Side chain replacements in a minibinder against FliT

The target was the flagellar protein FliT from Gilvimarinus: MSDSAARWSSIIDQAERVNARLAKCAVSGEWDEFNRELAVRDRLLAQLNELAVESLPQDESLALSRRLQQLGEQNQHLVALAQTHKQQLQQSHRQTVKGDKAVKAYQKT

The starting binder was an 81-residue minibinder: NSIILFHILVQQLIDTIVIKILASDNPDHKDALAEYVEFLREIVEELYELARSGDDDDEEEAEEFFERILRILNEILDEAR

Backbone model:
Amino acid sequence: MSDSAARWSSIIDQAERVNARLAKCAVSGEWDEFNRELAVRDRLLAQLNELAVESLPQDESLALSRRLQQLGEQNQHLVALAQTHKQQLQQSHRQTVKGDKAVKAYQKT
Amino acid sequence: NSIILFHILVQQLIDTIVIKILASDNPDHKDALAEYVEFLREIVEELYELARSGDDDDEEEAEEFFERILRILNEILDEAR
């Protein structure tokens, strides 16, 4: 394994662990912690971008591509969790507006 | 590096930006950014298919464009950091 491929693999390992923590944060509703952990993953991806300027042997490039594809499948799960959170925020806002109107109407009577 | 690896890396960055937008305190405030990033995803998919089906000149053009898209995505991520 080349030194560059070893660095790719280490960064991908770290990203996989961060993804596991992100999923736990989302399930438990800890969105502040989710965003802090997402910044960690963001920095890991920036390191991969820096490594991308170097060529990899074809076998190592293909193996790393398969690992990154698996990481991408985890992204779809995280997107679904974040979409549910966004929808819950939008629903809560609509319910608050309806509640305020009902309170104001009651107070007038 | 192979066009396959670049394509997947670009997809990871796009997904990260989408997740950051969706998980933010004001996700609706960033609808225009989300639309722009999804537009980039569509362009990336078209260029990837052209690079796979094209000759060496088409592949070289696609690689240059992927490098430009990577720079744009990194600038977006820097601002989000």

The site was mostly helical. Binder helix 1 lay along hydrophobic target residues, including W31, F34, L38, L45, L68 and V79, with polar partners at R41, D42 and N75, while the binder's N-terminus met the target loop around E54. Nothing here was measured; all structures and outcomes were computed predictions. Each mutant was built on, and compared with, the current lead, meaning the best design up to that point.

Q12N was tried first, and predicted binding rose. In helix 1, Q12 had rested against target L45 and L71 while hydrogen bonding to target N75 and the L68 backbone. The shorter asparagine gave up the packing but kept those bonds, suggesting that a compact amide fitted better. Binder I8 also gained contact with target Q69. Q12N was carried forward.

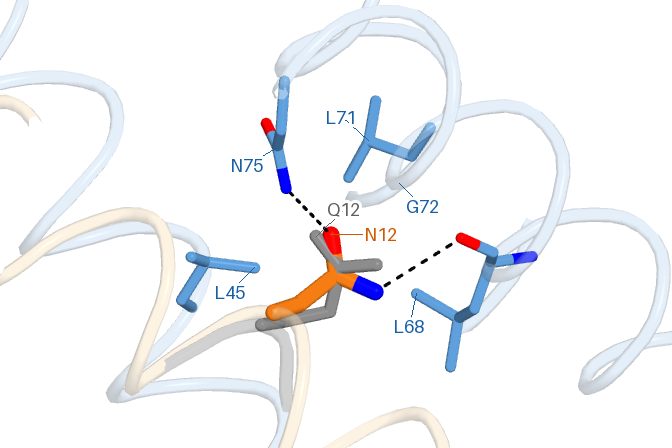
Q12N, with the old side chain gray, the new one orange, and target L45, L68, L71 and N75 blue. The close-ups each come from a single predicted structure, whose polar contacts are dashed; the text goes by what most predictions agree on, which may be fewer bonds.

N1Y was evaluated next, and the prediction was unfavorable. The binder's terminal asparagine had hydrogen bonded to the backbone of target A52, E54 and L56, whereas tyrosine found no lasting partner. A small amide can both donate and accept bonds along exposed backbone, an arrangement the bulky ring probably could not copy.

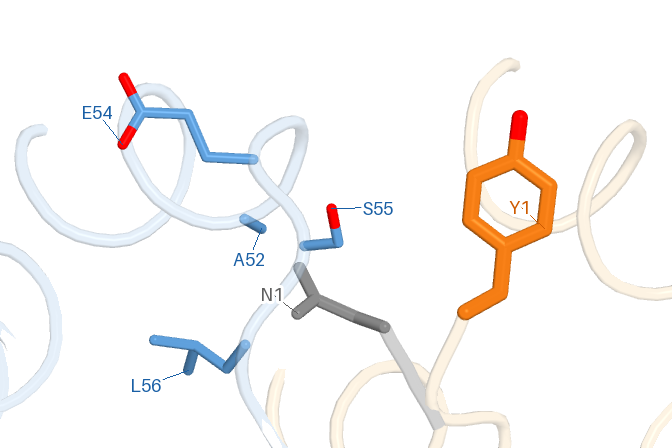
N1Y beside target A52, E54, S55 and L56.

For D28K with L70K, the modelled consequence for complex formation was a loss. In helix 2, K28 dropped the aspartate's hydrogen bond to target Q90; in helix 3, K70 settled against target N49, which leucine had only grazed. Binder N1 also lost its backbone partners. Neither replacement could be blamed individually.

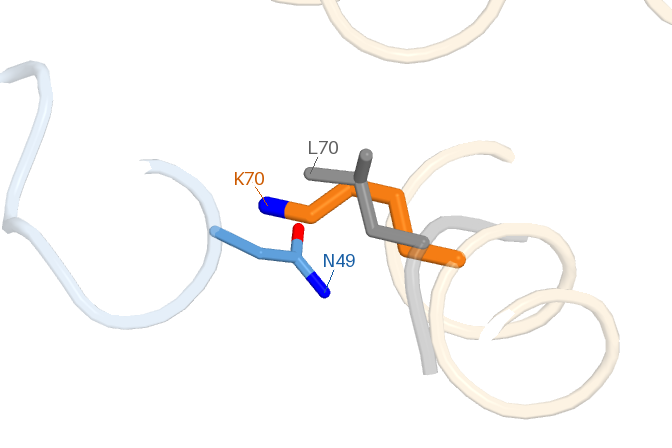
L70K beside target N49.

The outcome of S2F was a loss of predicted binding. The serine, in the binder's N-terminal loop, had hydrogen bonded to target S61. Phenylalanine, which has no hydroxyl, merely brushed that residue, and neighboring binder N1 let go of the target backbone. Bulk here seemed to unsettle the whole terminus.

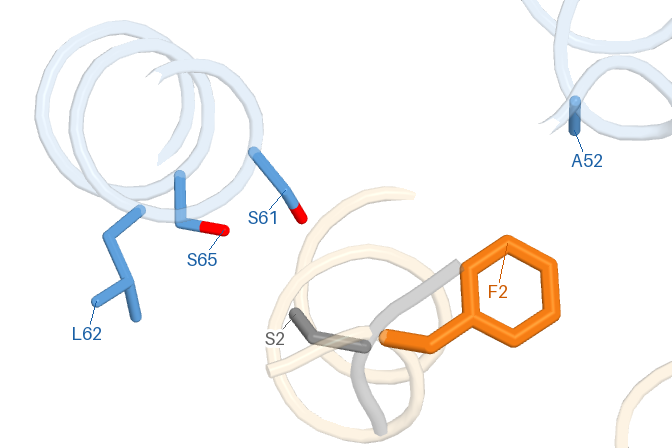
S2F with target A52, S61, L62 and S65.

Given D15T, the binder was expected to bind far worse. D15, in helix 1, had lain against target N75 and hydrogen bonded to it. The mutant could not be placed reliably on the target, so there were no new contacts to interpret. The aspartate's charge or shape may have mattered.

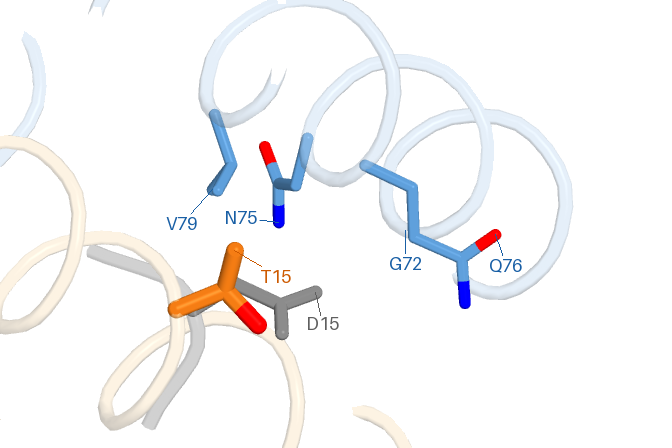
D15T with target G72, N75, Q76 and V79.

N74Q and L77F were tried together, and modelled binding dropped sharply. These helix 3 residues had touched target N49 and D42, respectively. With both enlarged, no dependable complex emerged. Crowding was one possible cause, but the two effects were never separated.

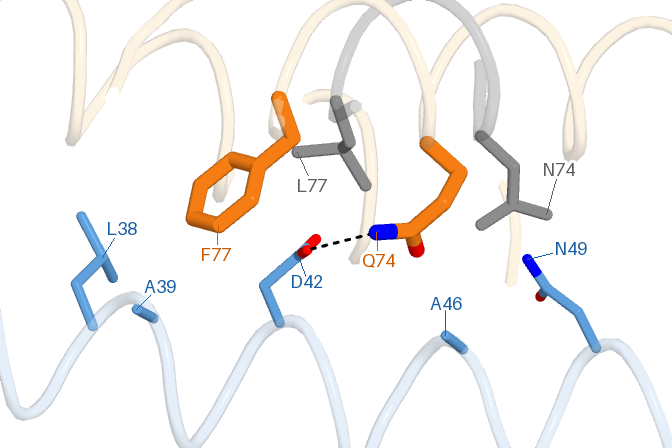
N74Q and L77F with target L38, D42, A46 and N49.

When D15H was evaluated, the computed call was strongly unfavorable. As with threonine, the binder's placement became uncertain. Histidine can form hydrogen bonds, but its larger, mostly neutral ring apparently could not stand in for the carboxylate beside target N75.

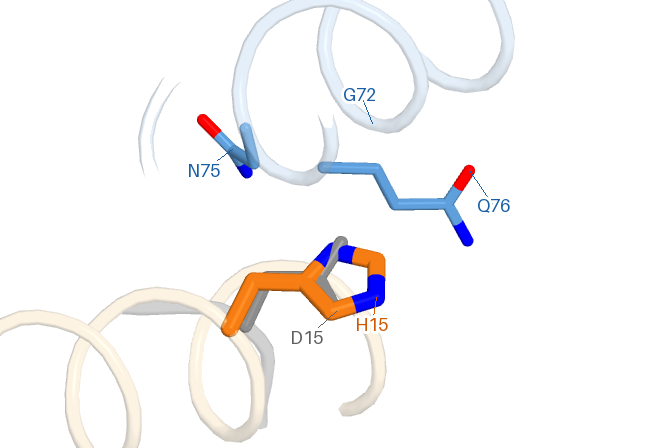
D15H with target G72, N75 and Q76.

The predicted consequence of I4Y was a weaker complex. Near the start of helix 1, isoleucine had only skimmed target L62 and S65. Tyrosine leaned more fully on S65, and binder V18 reached target V79, but binder I8 and P27 lost touch with target Q69 and K86, respectively. Accommodating the ring may have cost more elsewhere than it gained locally.

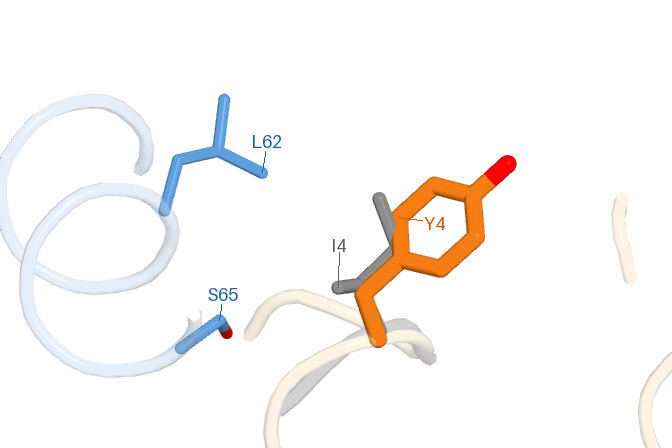
I4Y beside target L62 and S65.

The outcome of N12S with R81G was a large loss of predicted binding. Binder N12 had bonded to target N75 and the L68 backbone, and the binder's C-terminal R81 had formed a salt bridge with target D42. The mutant gave no trustworthy arrangement. Serine may have been too short, and glycine removed the positive side chain, so either could have contributed.

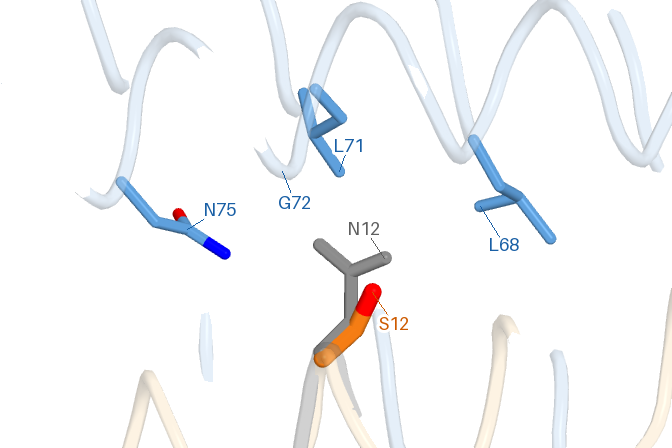
N12S laid onto the earlier design's pose, with target L68, L71, G72 and N75.

With I8T, the binder was predicted to bind better. In helix 1, isoleucine had contacted target L68 and Q69; threonine kept only L68, while binder L22 picked up target V79. A smaller, polar side chain may have suited this partly polar patch, though the contacts offered no clear explanation. I8T joined Q12N in the current lead.

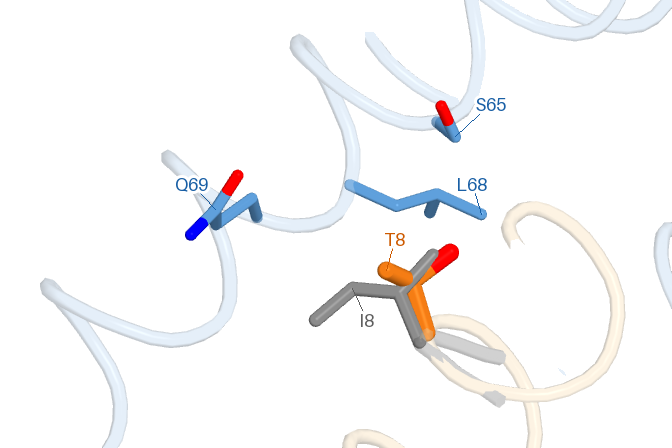
I8T with target S65, L68 and Q69.

S2N and T8Y were tried as a pair, and computed binding fell. Binder N2 exchanged the serine's bonds to target S61 for bonding to the target L56 backbone, and Y8 spread beyond target L68 to S65 and Q69. The binder shifted and made new contacts elsewhere, but its N1 came away from the target backbone. That disruption might have outweighed the gains, whichever replacement caused it.

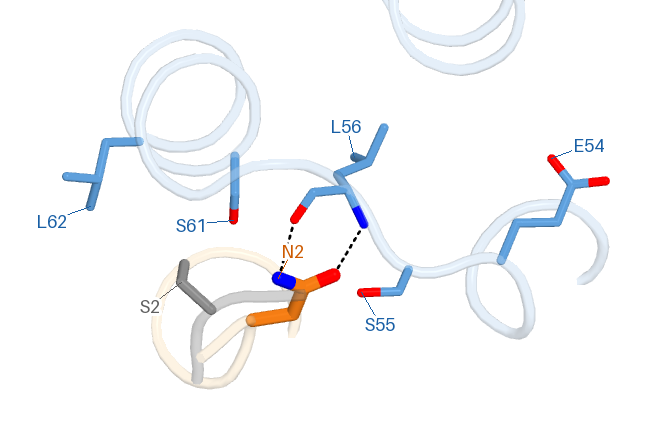
S2N with target E54, S55, L56, S61 and L62.

T16Q with A23V, both in helix 1, was evaluated, and the prediction was favorable. T16 had simply hydrogen bonded to target R41. The longer glutamine kept that bond, added bonds to target D42 and the L38 backbone, and nestled among target L38, R41, D42 and L45. V23 retained alanine's contacts with target W31 and F34 and reached A82, although the backbone bond to target N35 disappeared. Both plausibly filled the interface better, but neither was tested alone. Both were carried forward.

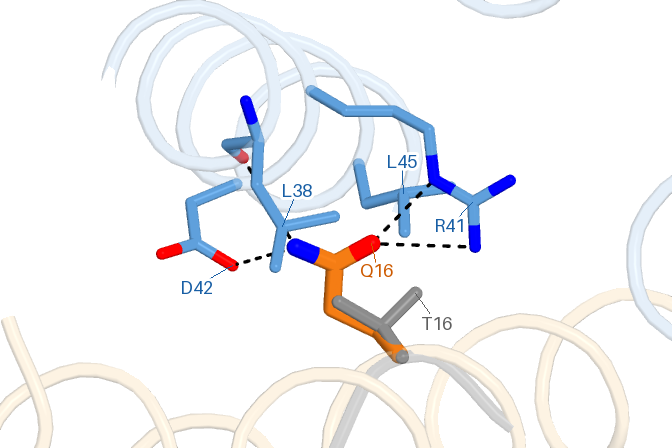
T16Q with target L38, R41, D42 and L45.

For L5N, the modelled consequence was a severe loss of binding. This helix 1 leucine had been tucked against target W8, S61, L64 and S65, and with asparagine the complex could not be modelled convincingly. A polar amide was probably a poor match for the tryptophan and leucine lining that spot.

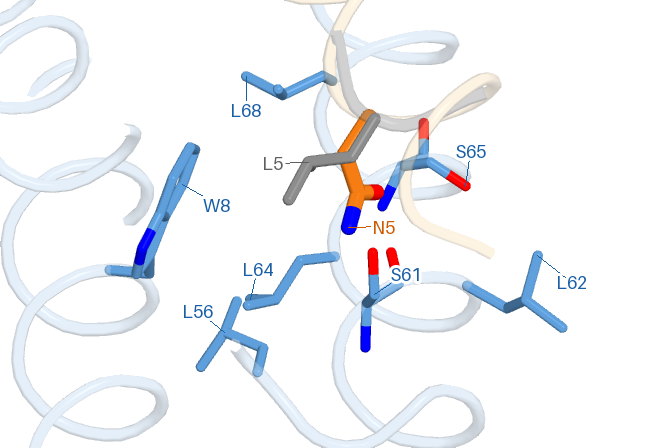
L5N laid onto the earlier design's pose, with target W8, S61, L64 and S65.

The outcome of D15Q was a steep decline in predicted binding. Glutamine preserved the aspartate's contacts with target N75 and added a bond to the target G72 backbone, but the binder shifted and its S2 stopped bonding to target S61. Reaching N75 was evidently not enough. Threonine, histidine and glutamine all lacked the negative charge, pointing to the carboxylate or its exact geometry.

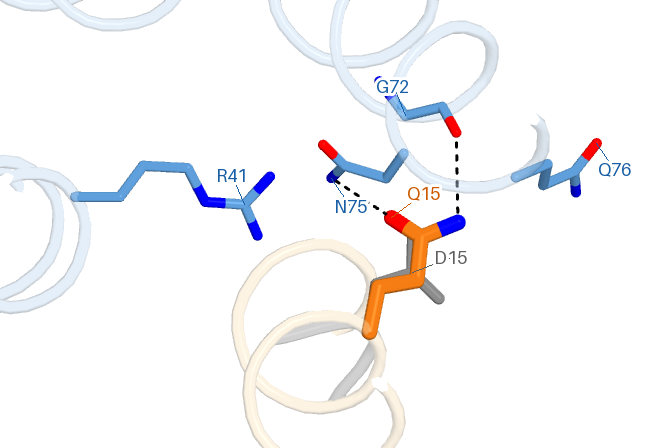
D15Q with target R41, G72, N75 and Q76.

Given D15Q together with L50E, the binder was again expected to bind far worse. Q15 once more engaged target G72 as well as N75, while binder position 50, in helix 2, had no consistent target partner before or after. The contacts did not account for the drop, but an acid added away from the interface did not make up for losing D15.

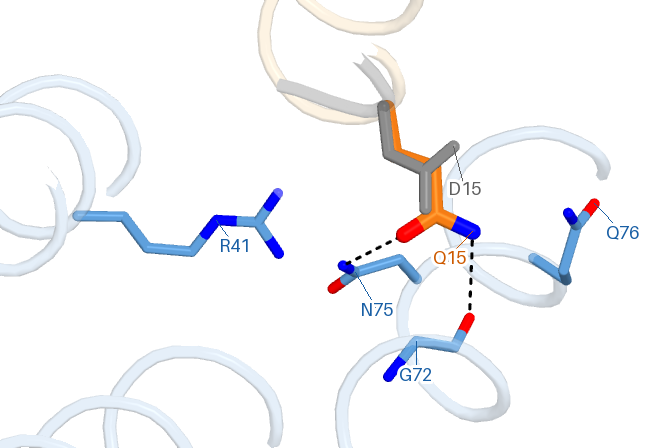
D15Q in the paired mutant, with target R41, G72, N75 and Q76.

T8Y and K20T were tried together, and predicted binding held about steady. Y8 covered target S65, L68 and Q69, as threonine by then did, and added a hydrogen bond to Q69. Further along helix 1, T20 lost the lysine's salt bridge to target D42 and scarcely reached target L38, while binder D31 paired with target K86. Gains and losses may have cancelled, and the current lead stayed unchanged.

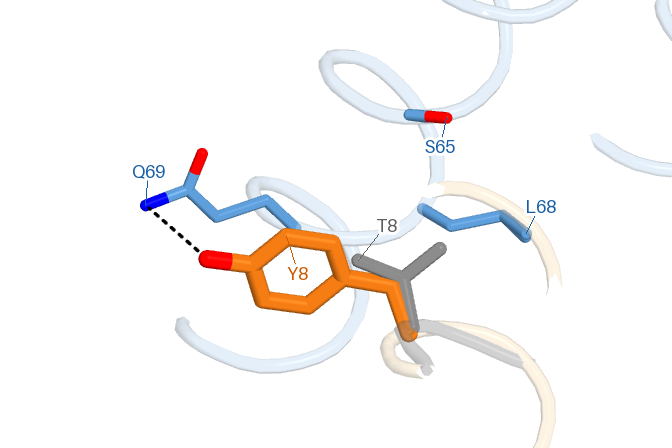
T8Y with target S65, L68 and Q69.

The best design overall carried I8T, Q12N, T16Q and A23V, and was predicted to bind far better than the start, with a confidently modelled interface: NSIILFHTLVQNLIDQIVIKILVSDNPDHKDALAEYVEFLREIVEELYELARSGDDDDEEEAEEFFERILRILNEILDEAR

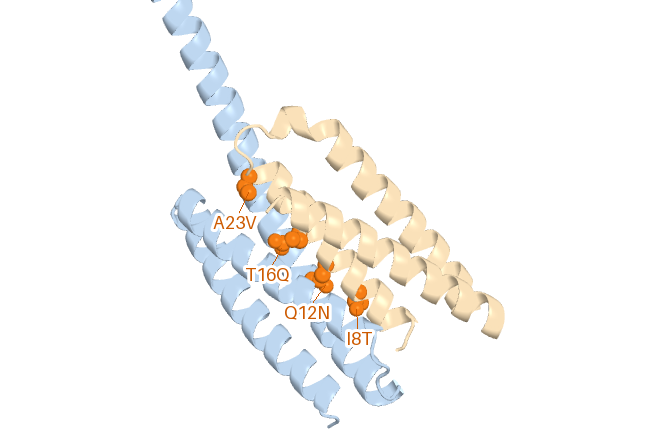
The final complex, with the target pale blue, the binder pale orange, and side chains that differ from the start as orange spheres.

Taken together, the predictions favored a binder whose helix 1 carried the interface, with hydrophobic side chains at 5, 9, 13, 19, 22 and 23, although only position 5 was challenged with a polar residue. Between these they favored closely fitted polar groups: threonine at 8, asparagine at 12 and aspartate at 15, the latter two facing target N75, and glutamine at 16, introduced alongside V23, reaching target R41 and D42. At the binder's N-terminus they preferred small hydrogen bonding residues, N1 for the target backbone and S2 for target S61.

The predictions argued against aromatics at binder positions 1, 2 and 4, asparagine at 5, every replacement tried at 15, and enlarging 74 and 77 together. Extra contacts alone were a poor guide, especially when they came at the expense of the N-terminal hydrogen bonds.